Biochemist: This site on ArsR, a regulatory protein from Bacillota, mixes oily side chains with charged ones. How does a minibinder cover the first kind without leaving the second short of partners?

The target sequence is: MIIINNKDINKLSELFQLLAEKNRLKILFALEAEPLSVTEITKVTELSQPLVSFHLKALNEAGLIEKFRKSSFVFNKLSDKNLLFLIKSFINFSDGEFEKKENKSDSTFPFPPFCPPWK

The starting binder is: PPAANAPGSPAARRKRAYLRELYIEYFPGSPSGQSVEELREDFDEIFGEQPSDELDELIPVVARAVAAKQ

This is the structural model for those sequences.
């Protein structure tokens, strides 16, 4: 059993507030395959460069991305690629589709869909 | 005419000033430790001289981010 204190609750709240921005999610997923420069992110996401730069600074301040220089260019990468795996896992809970797509009969799922390991 | 929309117009200058205040409000106490002056310089680099209608699209995004942190 994992014991969650108030400090952990505050960190989760701040993380979820950060991730609640649609454009930040687009930027994070744009970085899934490889590091990208600001210019490359603007092309993939179709966001304006000032907005991309603003969101990248916010993500970097939160520790979700890192910047590194290669030659004369600055690139952005995910601090931990597992972040996107975890975010993708929420998709099923957010739309409740596990209840609508009954009887997938998938033995690879580690837990029963109606008996989560947390309270 | 689009002179009222132009970068540097009175409307664009007012909106840019407001956007700058939001940007600086969003990042105080950041892990990077940037001063207000450093944040102002970052803002000027990122948000060049935008026309008024582009600022109308930028401001709500940054304002919403500030509100979410409060």
């Amino acid at each position: 059993m994992i014991i969650i204190n108030n400090k952990d609750i505050n960190k989760l709240s701040e993380l979820f507030q950060l991730l609640a921005e649609k454009n930040r999610l687009k930027i994070l997923f744009a970085l899934e395959a490889e590091p990208l420069s600001v210019t490359e992110i603007t092309k993939v996401t179709e966001l304006s460069q000032p907005l991309v730069s603003f969101h990248l600074k916010a993500l970097n301040e939160a520790g979700l991305i890192e910047k590194f220089r290669k030659s004369s260019f600055v690139f952005n990468k995910l601090s931990d690629k597992n972040l996107l795996f975890l975010i993708k896992s929420f998709i099923n809970f957010s739309d409740g589709e596990f209840e609508k797509k009954e009887n997938k009969s998938d033995s690879t799922f580690p837990f029963p869909p109606f008996c989560p390991p947390w309270k | 005419p689009p002179a009222a929309n132009a970068p540097g117009s009175p409307a664009a200058r007012r909106k840019r000033a407001y956007l700058r205040e939001l940007y600086i409000e969003y990042f105080p106490g950041s892990p990077s430790g940037q001063s207000v002056e450093e944040l102002r310089e970052d803002f000027d680099e990122i948000f060049g001289e935008q026309p008024s209608d582009e600022l109308d699209e930028l401001i709500p995004v940054v304002a919403r981010a500030v509100a979410a942190k409060q």

Structural biologist: Every structure and outcome here is computed, not measured, and comes from evaluating a predicted interface. Initially, the binder's Tyr23, Tyr26 and Phe27 gather around target Phe54, while its polar groups meet target Glu21, Arg24, Lys57 and Glu61. Each mutant is compared with the template, the best design so far. I'll mark target residues as such; the rest are the binder's.

Biochemist: What does Glu57Arg do, in the binder's third helix?

Structural biologist: Predicted affinity increases, and this becomes the template. Neither side chain steadily touches the target, and Arg64 loses its salt bridge to target Glu21, so the contacts don't explain the gain.

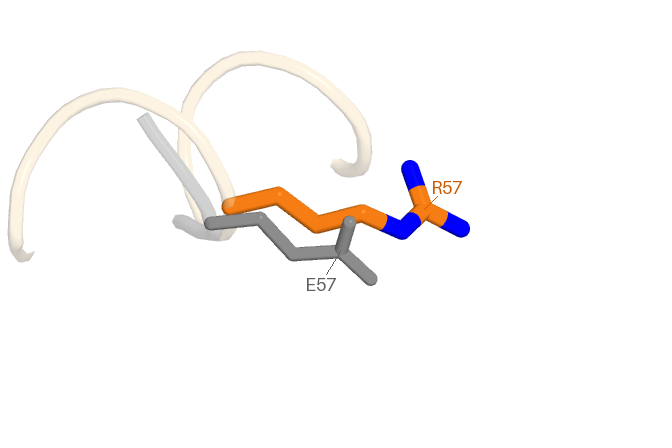
Glu57Arg, with the old side chain gray and the new orange; target residues, blue in close-ups, are too distant to appear here. Dashes in these pictures mark polar contacts in a single prediction; the text counts only contacts that most of the models share.

Biochemist: And Ala6Ser, Tyr23Phe and Gln50His?

Structural biologist: Predicted affinity decreases sharply, with no reliable binding pose. Tyr23 lay against target Phe54 and Lys57, while the loop residues Ala6 and Gln50 made little or no contact. The cause is unclear.

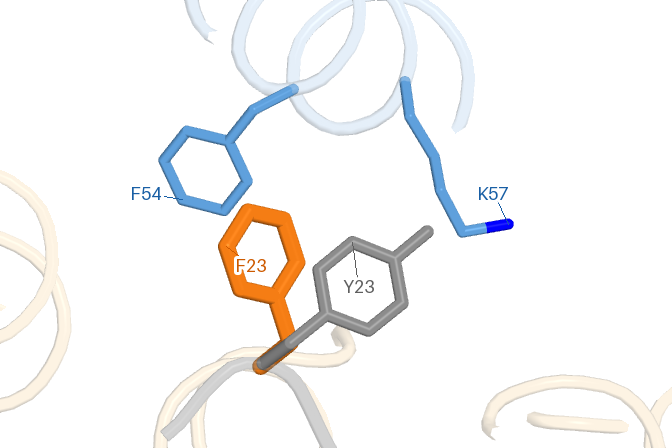
Tyr23Phe overlaid on the template's pose, beside target Phe54 and Lys57.

Biochemist: Suppose Tyr23Phe and Gln50His come with Glu21Ser instead.

Structural biologist: Now predicted affinity increases, and all three are kept. Ser21 makes no steady contact, and His50 only grazes target Pro50. Phe23 retains tyrosine's partners, while Ile46 and Phe47 in the second helix reach target Phe54, and Ile46 also meets target Lys57. Removing the hydroxyl may allow closer packing, but the previous mutant shows that this is no guarantee.

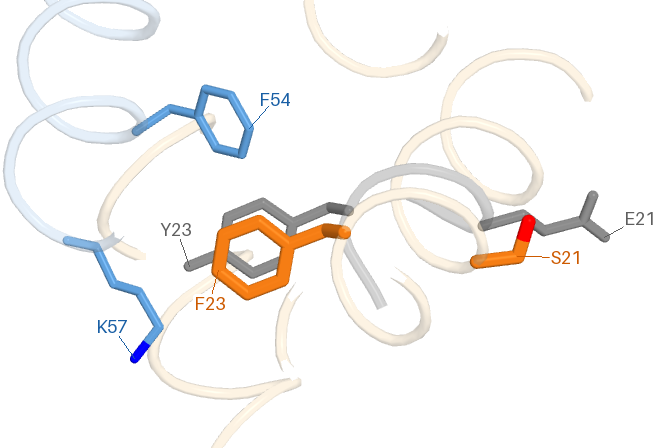
Tyr23Phe and Glu21Ser, with target Phe54 and Lys57.

Biochemist: What about His50Phe alone?

Structural biologist: It brings a large decrease in predicted affinity. The new ring rests on target Pro50, as does Leu58, and Ser30 hydrogen-bonds to target Glu61, but Ile46 leaves target Phe54. Perhaps the added contact unsettles more useful packing.

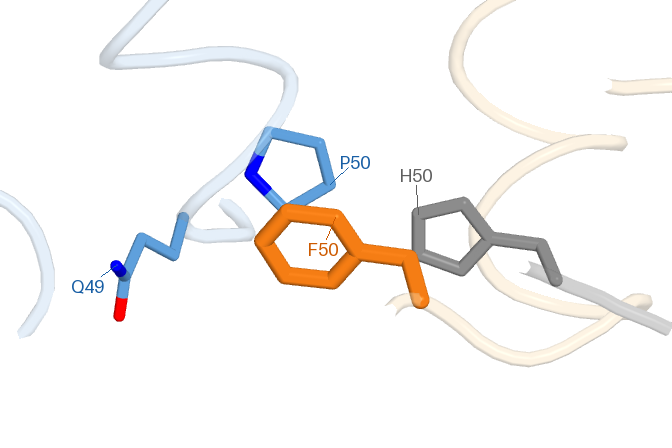
His50Phe near target Gln49 and Pro50.

Biochemist: How do Gly8Ser, Gln34Glu and Val61Phe fare?

Structural biologist: Predicted affinity decreases steeply. In its loop, Glu34 turns a hydrogen bond with target Lys57 into a salt bridge, but sits near target Glu61, which may repel it. Phe61 puts more bulk where valine met target Leu51, and position 8 stays out of contact. The blame can't be apportioned.

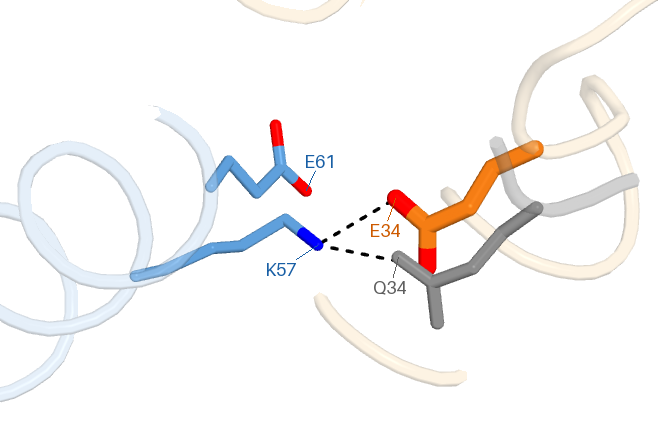
Gln34Glu with target Lys57 and Glu61.

Biochemist: Take Gln34Met, Phe47Met and Leu58Ile.

Structural biologist: Predicted affinity decreases greatly. Met47 still covers target Pro50 and Phe54, and Ile58 reaches target Pro50 as well as Leu51. However, Met34 cannot replace glutamine's hydrogen bond, and Ile46 slips off target Pro50 and Phe54. Those losses may outweigh new contacts such as Ile46's backbone hydrogen bond to target Gln49.

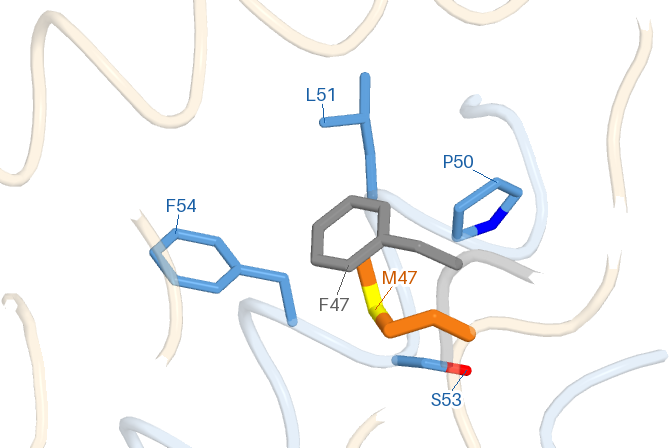
Phe47Met beside target Pro50, Leu51, Ser53 and Phe54.

Biochemist: What follows from Phe23Gly, Ala68Val and Gln70Trp?

Structural biologist: A large decrease in predicted affinity, and no dependable pose. Positions 68 and 70 had little or no contact. Glycine removes the ring against target Phe54 and Lys57 and may loosen the first helix, making it the likeliest suspect.

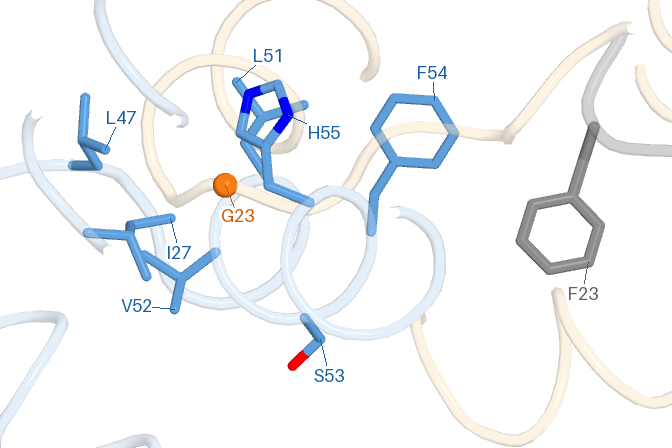
Phe23Gly overlaid on the template's pose, with target residues including Leu51, Phe54 and His55.

Biochemist: And Phe23Tyr, Asp42Asn and Phe47Val?

Structural biologist: Predicted affinity decreases heavily, leaving the pose uncertain. Besides the restored hydroxyl at 23, asparagine lacks the charge that paired Asp42 with target Lys57, and valine offers less surface for target Pro50 and Phe54. Any of these could contribute.

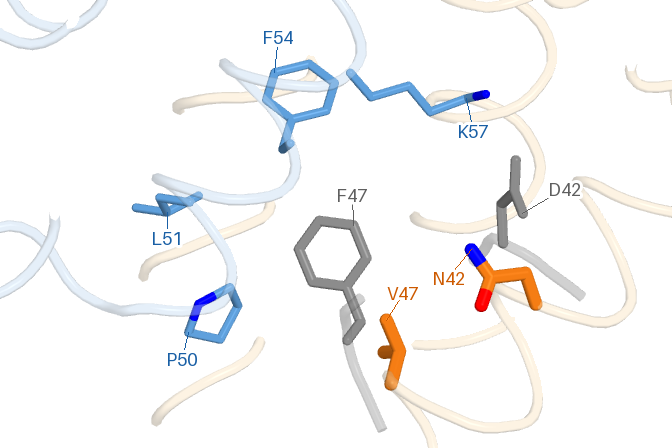
Phe47Val and Asp42Asn overlaid on the template's pose, with target Pro50, Leu51, Phe54 and Lys57.

Biochemist: How about Phe23Arg, Gln34Asp and Leu39Ile?

Structural biologist: The decrease in predicted affinity is large, with no trustworthy pose. Arginine would bring positive charge toward target Lys57, and aspartate shortens the side chain that hydrogen-bonded to it. Leu39 only brushed that lysine.

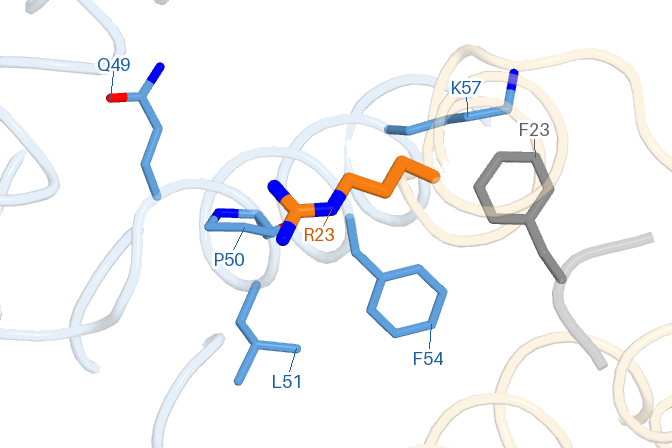
Phe23Arg overlaid on the template's pose, with target residues including Phe54 and Lys57.

Biochemist: What happens with Phe27Trp, Leu39Met and Leu58Phe?

Structural biologist: Predicted affinity decreases markedly, and no convincing pose emerges. Phe27 nestled among target Phe54, Lys57, Ala58 and Glu61, and Leu58 met target Leu51. Larger rings may not fit there, although the peripheral edit at 39 isn't ruled out.

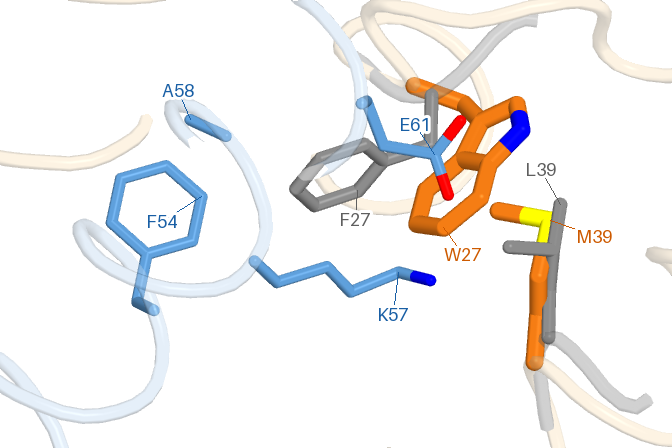
Phe27Trp and Leu39Met overlaid on the template's pose, with target Phe54, Lys57, Ala58 and Glu61.

Biochemist: Consider Pro1Asn, Pro10Ala and Phe23Tyr.

Structural biologist: Predicted affinity decreases. Positions 1 and 10 make no steady contact either way. Tyr23 still meets target Phe54 and Lys57, but Ile46 and Phe47 lose the very contacts that arrived with Phe23. That suggests the hydroxyl hinders neighboring packing, without isolating it.

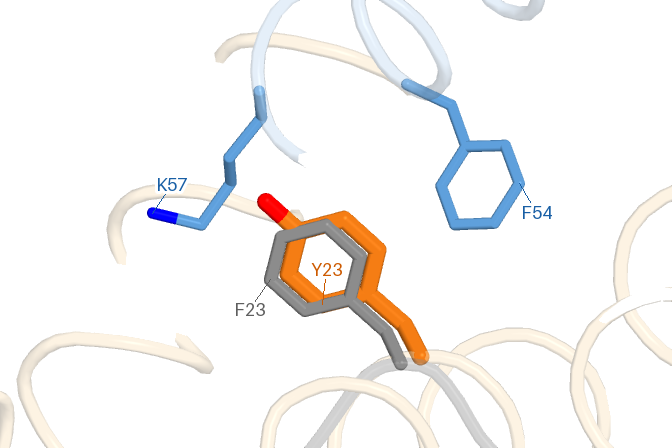
Phe23Tyr against target Phe54 and Lys57.

Biochemist: What of Pro28Leu, Arg40Glu and Ala68Arg?

Structural biologist: Predicted affinity increases, making this the template. Positions 28 and 40 stay off the target. Where Ala68 merely grazed target Gln17, arginine lies along target Ala20 and Glu21 and forms a salt bridge with the latter. Arg64 pairs with that glutamate again, and Ser30 and Ser32 gain hydrogen bonds to target Glu61, though Ile46 leaves target Phe54. Arginine's reach and charge plausibly help, but its companions may too.

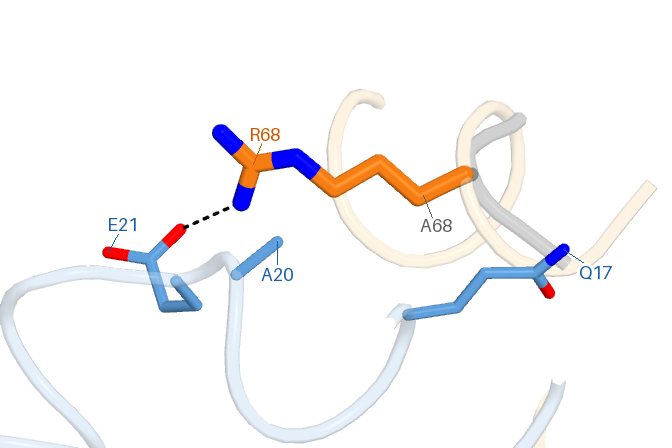
Ala68Arg with target Gln17, Ala20 and Glu21.

Biochemist: Then Phe27Tyr, Gln34Phe and Arg68His?

Structural biologist: Predicted affinity decreases sharply. Tyr27 hydrogen-bonds to the target backbone at Phe54 and Ala58, Phe34 lies against target Lys57 and Glu61, and His68 makes a backbone hydrogen bond with target Gln17. These apparently can't make up for losing Gln34's hydrogen bond and the salt bridges to target Glu21.

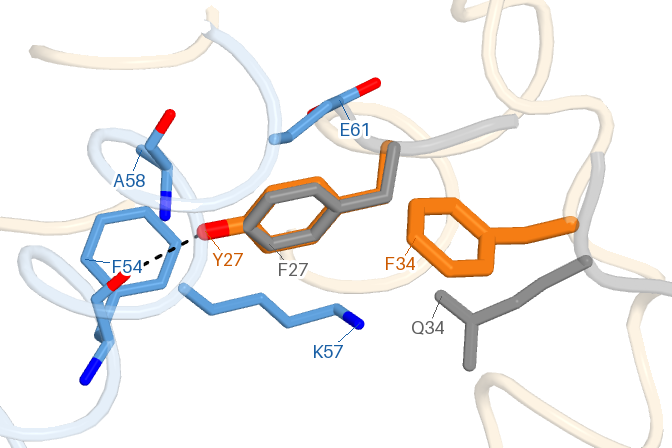
Phe27Tyr and Gln34Phe with target Phe54, Lys57, Ala58 and Glu61.

Biochemist: And Phe27Met, Ile46Ala and Ala65Met?

Structural biologist: There is a large decrease in predicted affinity, with the pose unresolved. The edits remove a central ring, trim the side chain covering target Pro50, Ser53 and Lys57, and add bulk where alanine met target Phe54. Each could spoil the fit.

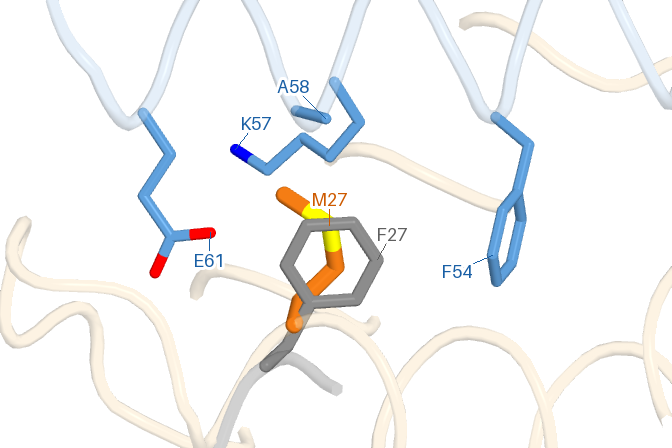
Phe27Met with target Phe54, Lys57, Ala58 and Glu61.

Biochemist: What do Ser32Asn, Leu58Met and Arg64Asn do?

Structural biologist: Predicted affinity is essentially unchanged, so the template stays. Asn32 still hydrogen-bonds to target Glu61, though no longer through the backbone, and Met58 touches target Pro50 as well as Leu51. Asn64 gives up the salt bridge to target Glu21, but Arg68 keeps its own. These positions may be tolerant, or the effects may cancel.

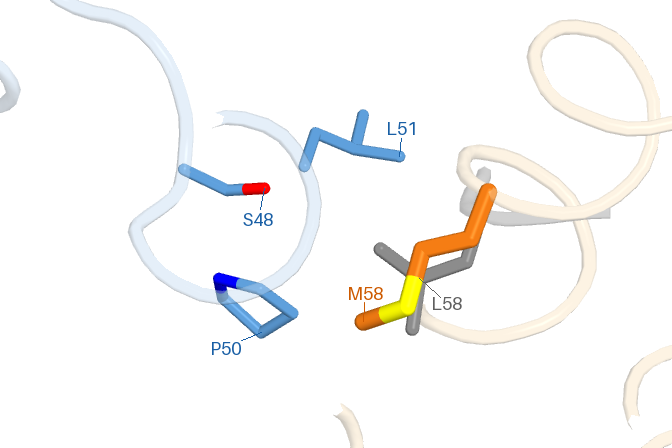
Leu58Met near target Ser48, Pro50 and Leu51.

Biochemist: How does Phe27Met fare with Glu54Val and Leu58Phe?

Structural biologist: Predicted affinity decreases greatly, without a credible pose. Glu54 only skimmed target Ser48, so suspicion falls on losing the ring at 27 or crowding target Leu51 from 58.

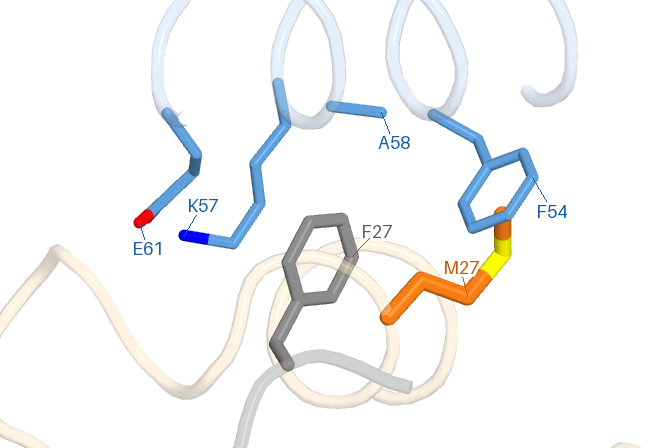
Phe27Met overlaid on the template's pose, with target Phe54, Lys57, Ala58 and Glu61.

Biochemist: And Val61Leu by itself?

Structural biologist: Predicted affinity decreases. Leucine still touches target Leu51, but Leu58 no longer does, and Arg68 packs less against target Glu21. The longer side chain may nudge the third helix out of place, which would also fit the earlier Val61Phe mutant.

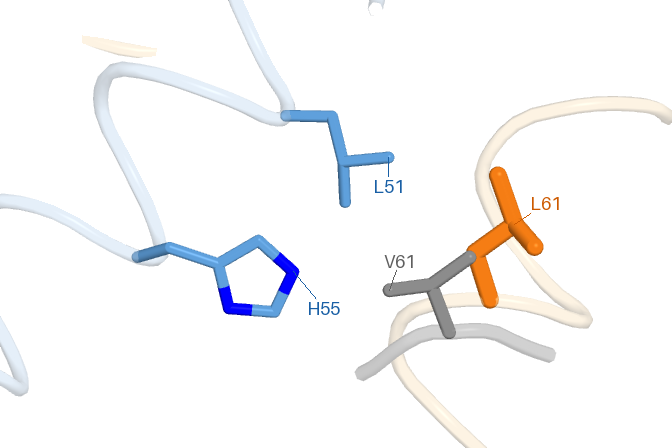
Val61Leu beside target Leu51 and His55.

Biochemist: What about Phe27Leu, Arg64Gly and Arg68Glu?

Structural biologist: Predicted affinity decreases steeply. Leu27 keeps only target Lys57 among the ring's partners, and the salt bridges to target Glu21 vanish. Glu68 pairs with target Arg24 instead, while Tyr26 loses its hydrogen bond there and Ser30 loses its bond to target Glu61. Packing and polar losses probably both matter.

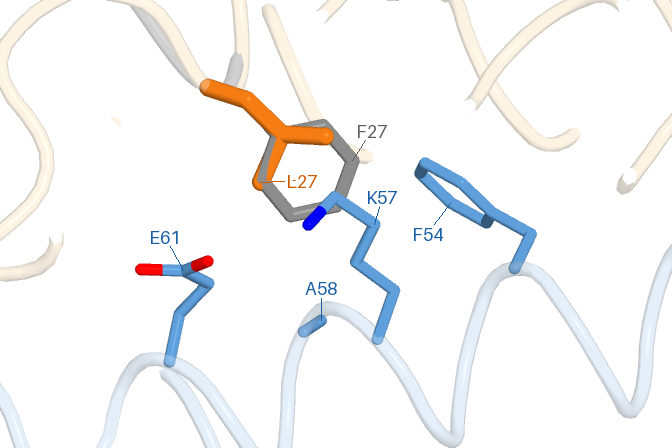
Phe27Leu with target Phe54, Lys57, Ala58 and Glu61.

Biochemist: Which design comes out best overall?

Structural biologist: The one carrying Glu21Ser, Tyr23Phe, Pro28Leu, Arg40Glu, Gln50His, Glu57Arg and Ala68Arg. Its interface is confidently modelled, and its predicted affinity is far above the starting binder's.

Its sequence is: PPAANAPGSPAARRKRAYLRSLFIEYFLGSPSGQSVEELEEDFDEIFGEHPSDELDRLIPVVARAVARKQ

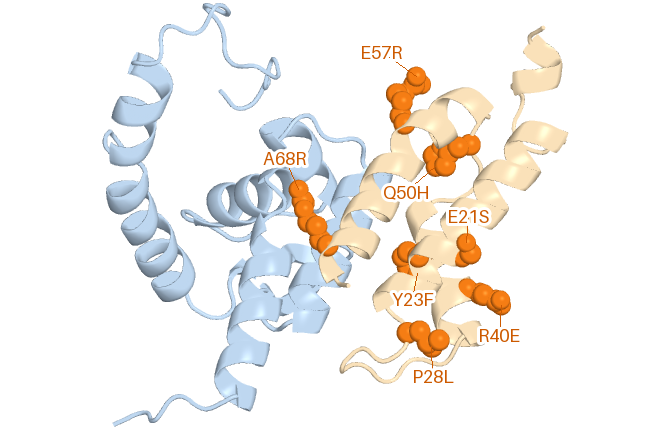
The final complex, with the target pale blue, the binder pale orange and side chains that differ from the start as orange spheres.

Biochemist: So what does this target want from a binder?

Structural biologist: The predictions favor an aromatic center of Phe23, Tyr26 and Phe27 around target Phe54, flanked by compact Val62 and Ala65. Ile46 and Phe47 cover target Pro50, while Leu58 and Val61 meet target Leu51. Around these, they favor matched polar partners: Gln34 and Asp42 for target Lys57, Ser30 and Ser32 for target Glu61, Tyr26's hydroxyl for target Arg24, and arginine at 68 for target Glu21, with Arg64 seemingly more dispensable.

They argue most directly against phenylalanine at 50 and extra bulk at 61. Every mutant replacing Phe27 or Gln34 also fares much worse, as do those with glycine or arginine at 23, though always alongside other edits. Avoid adding contacts at the expense of the central packing or of the partners for the target's charges.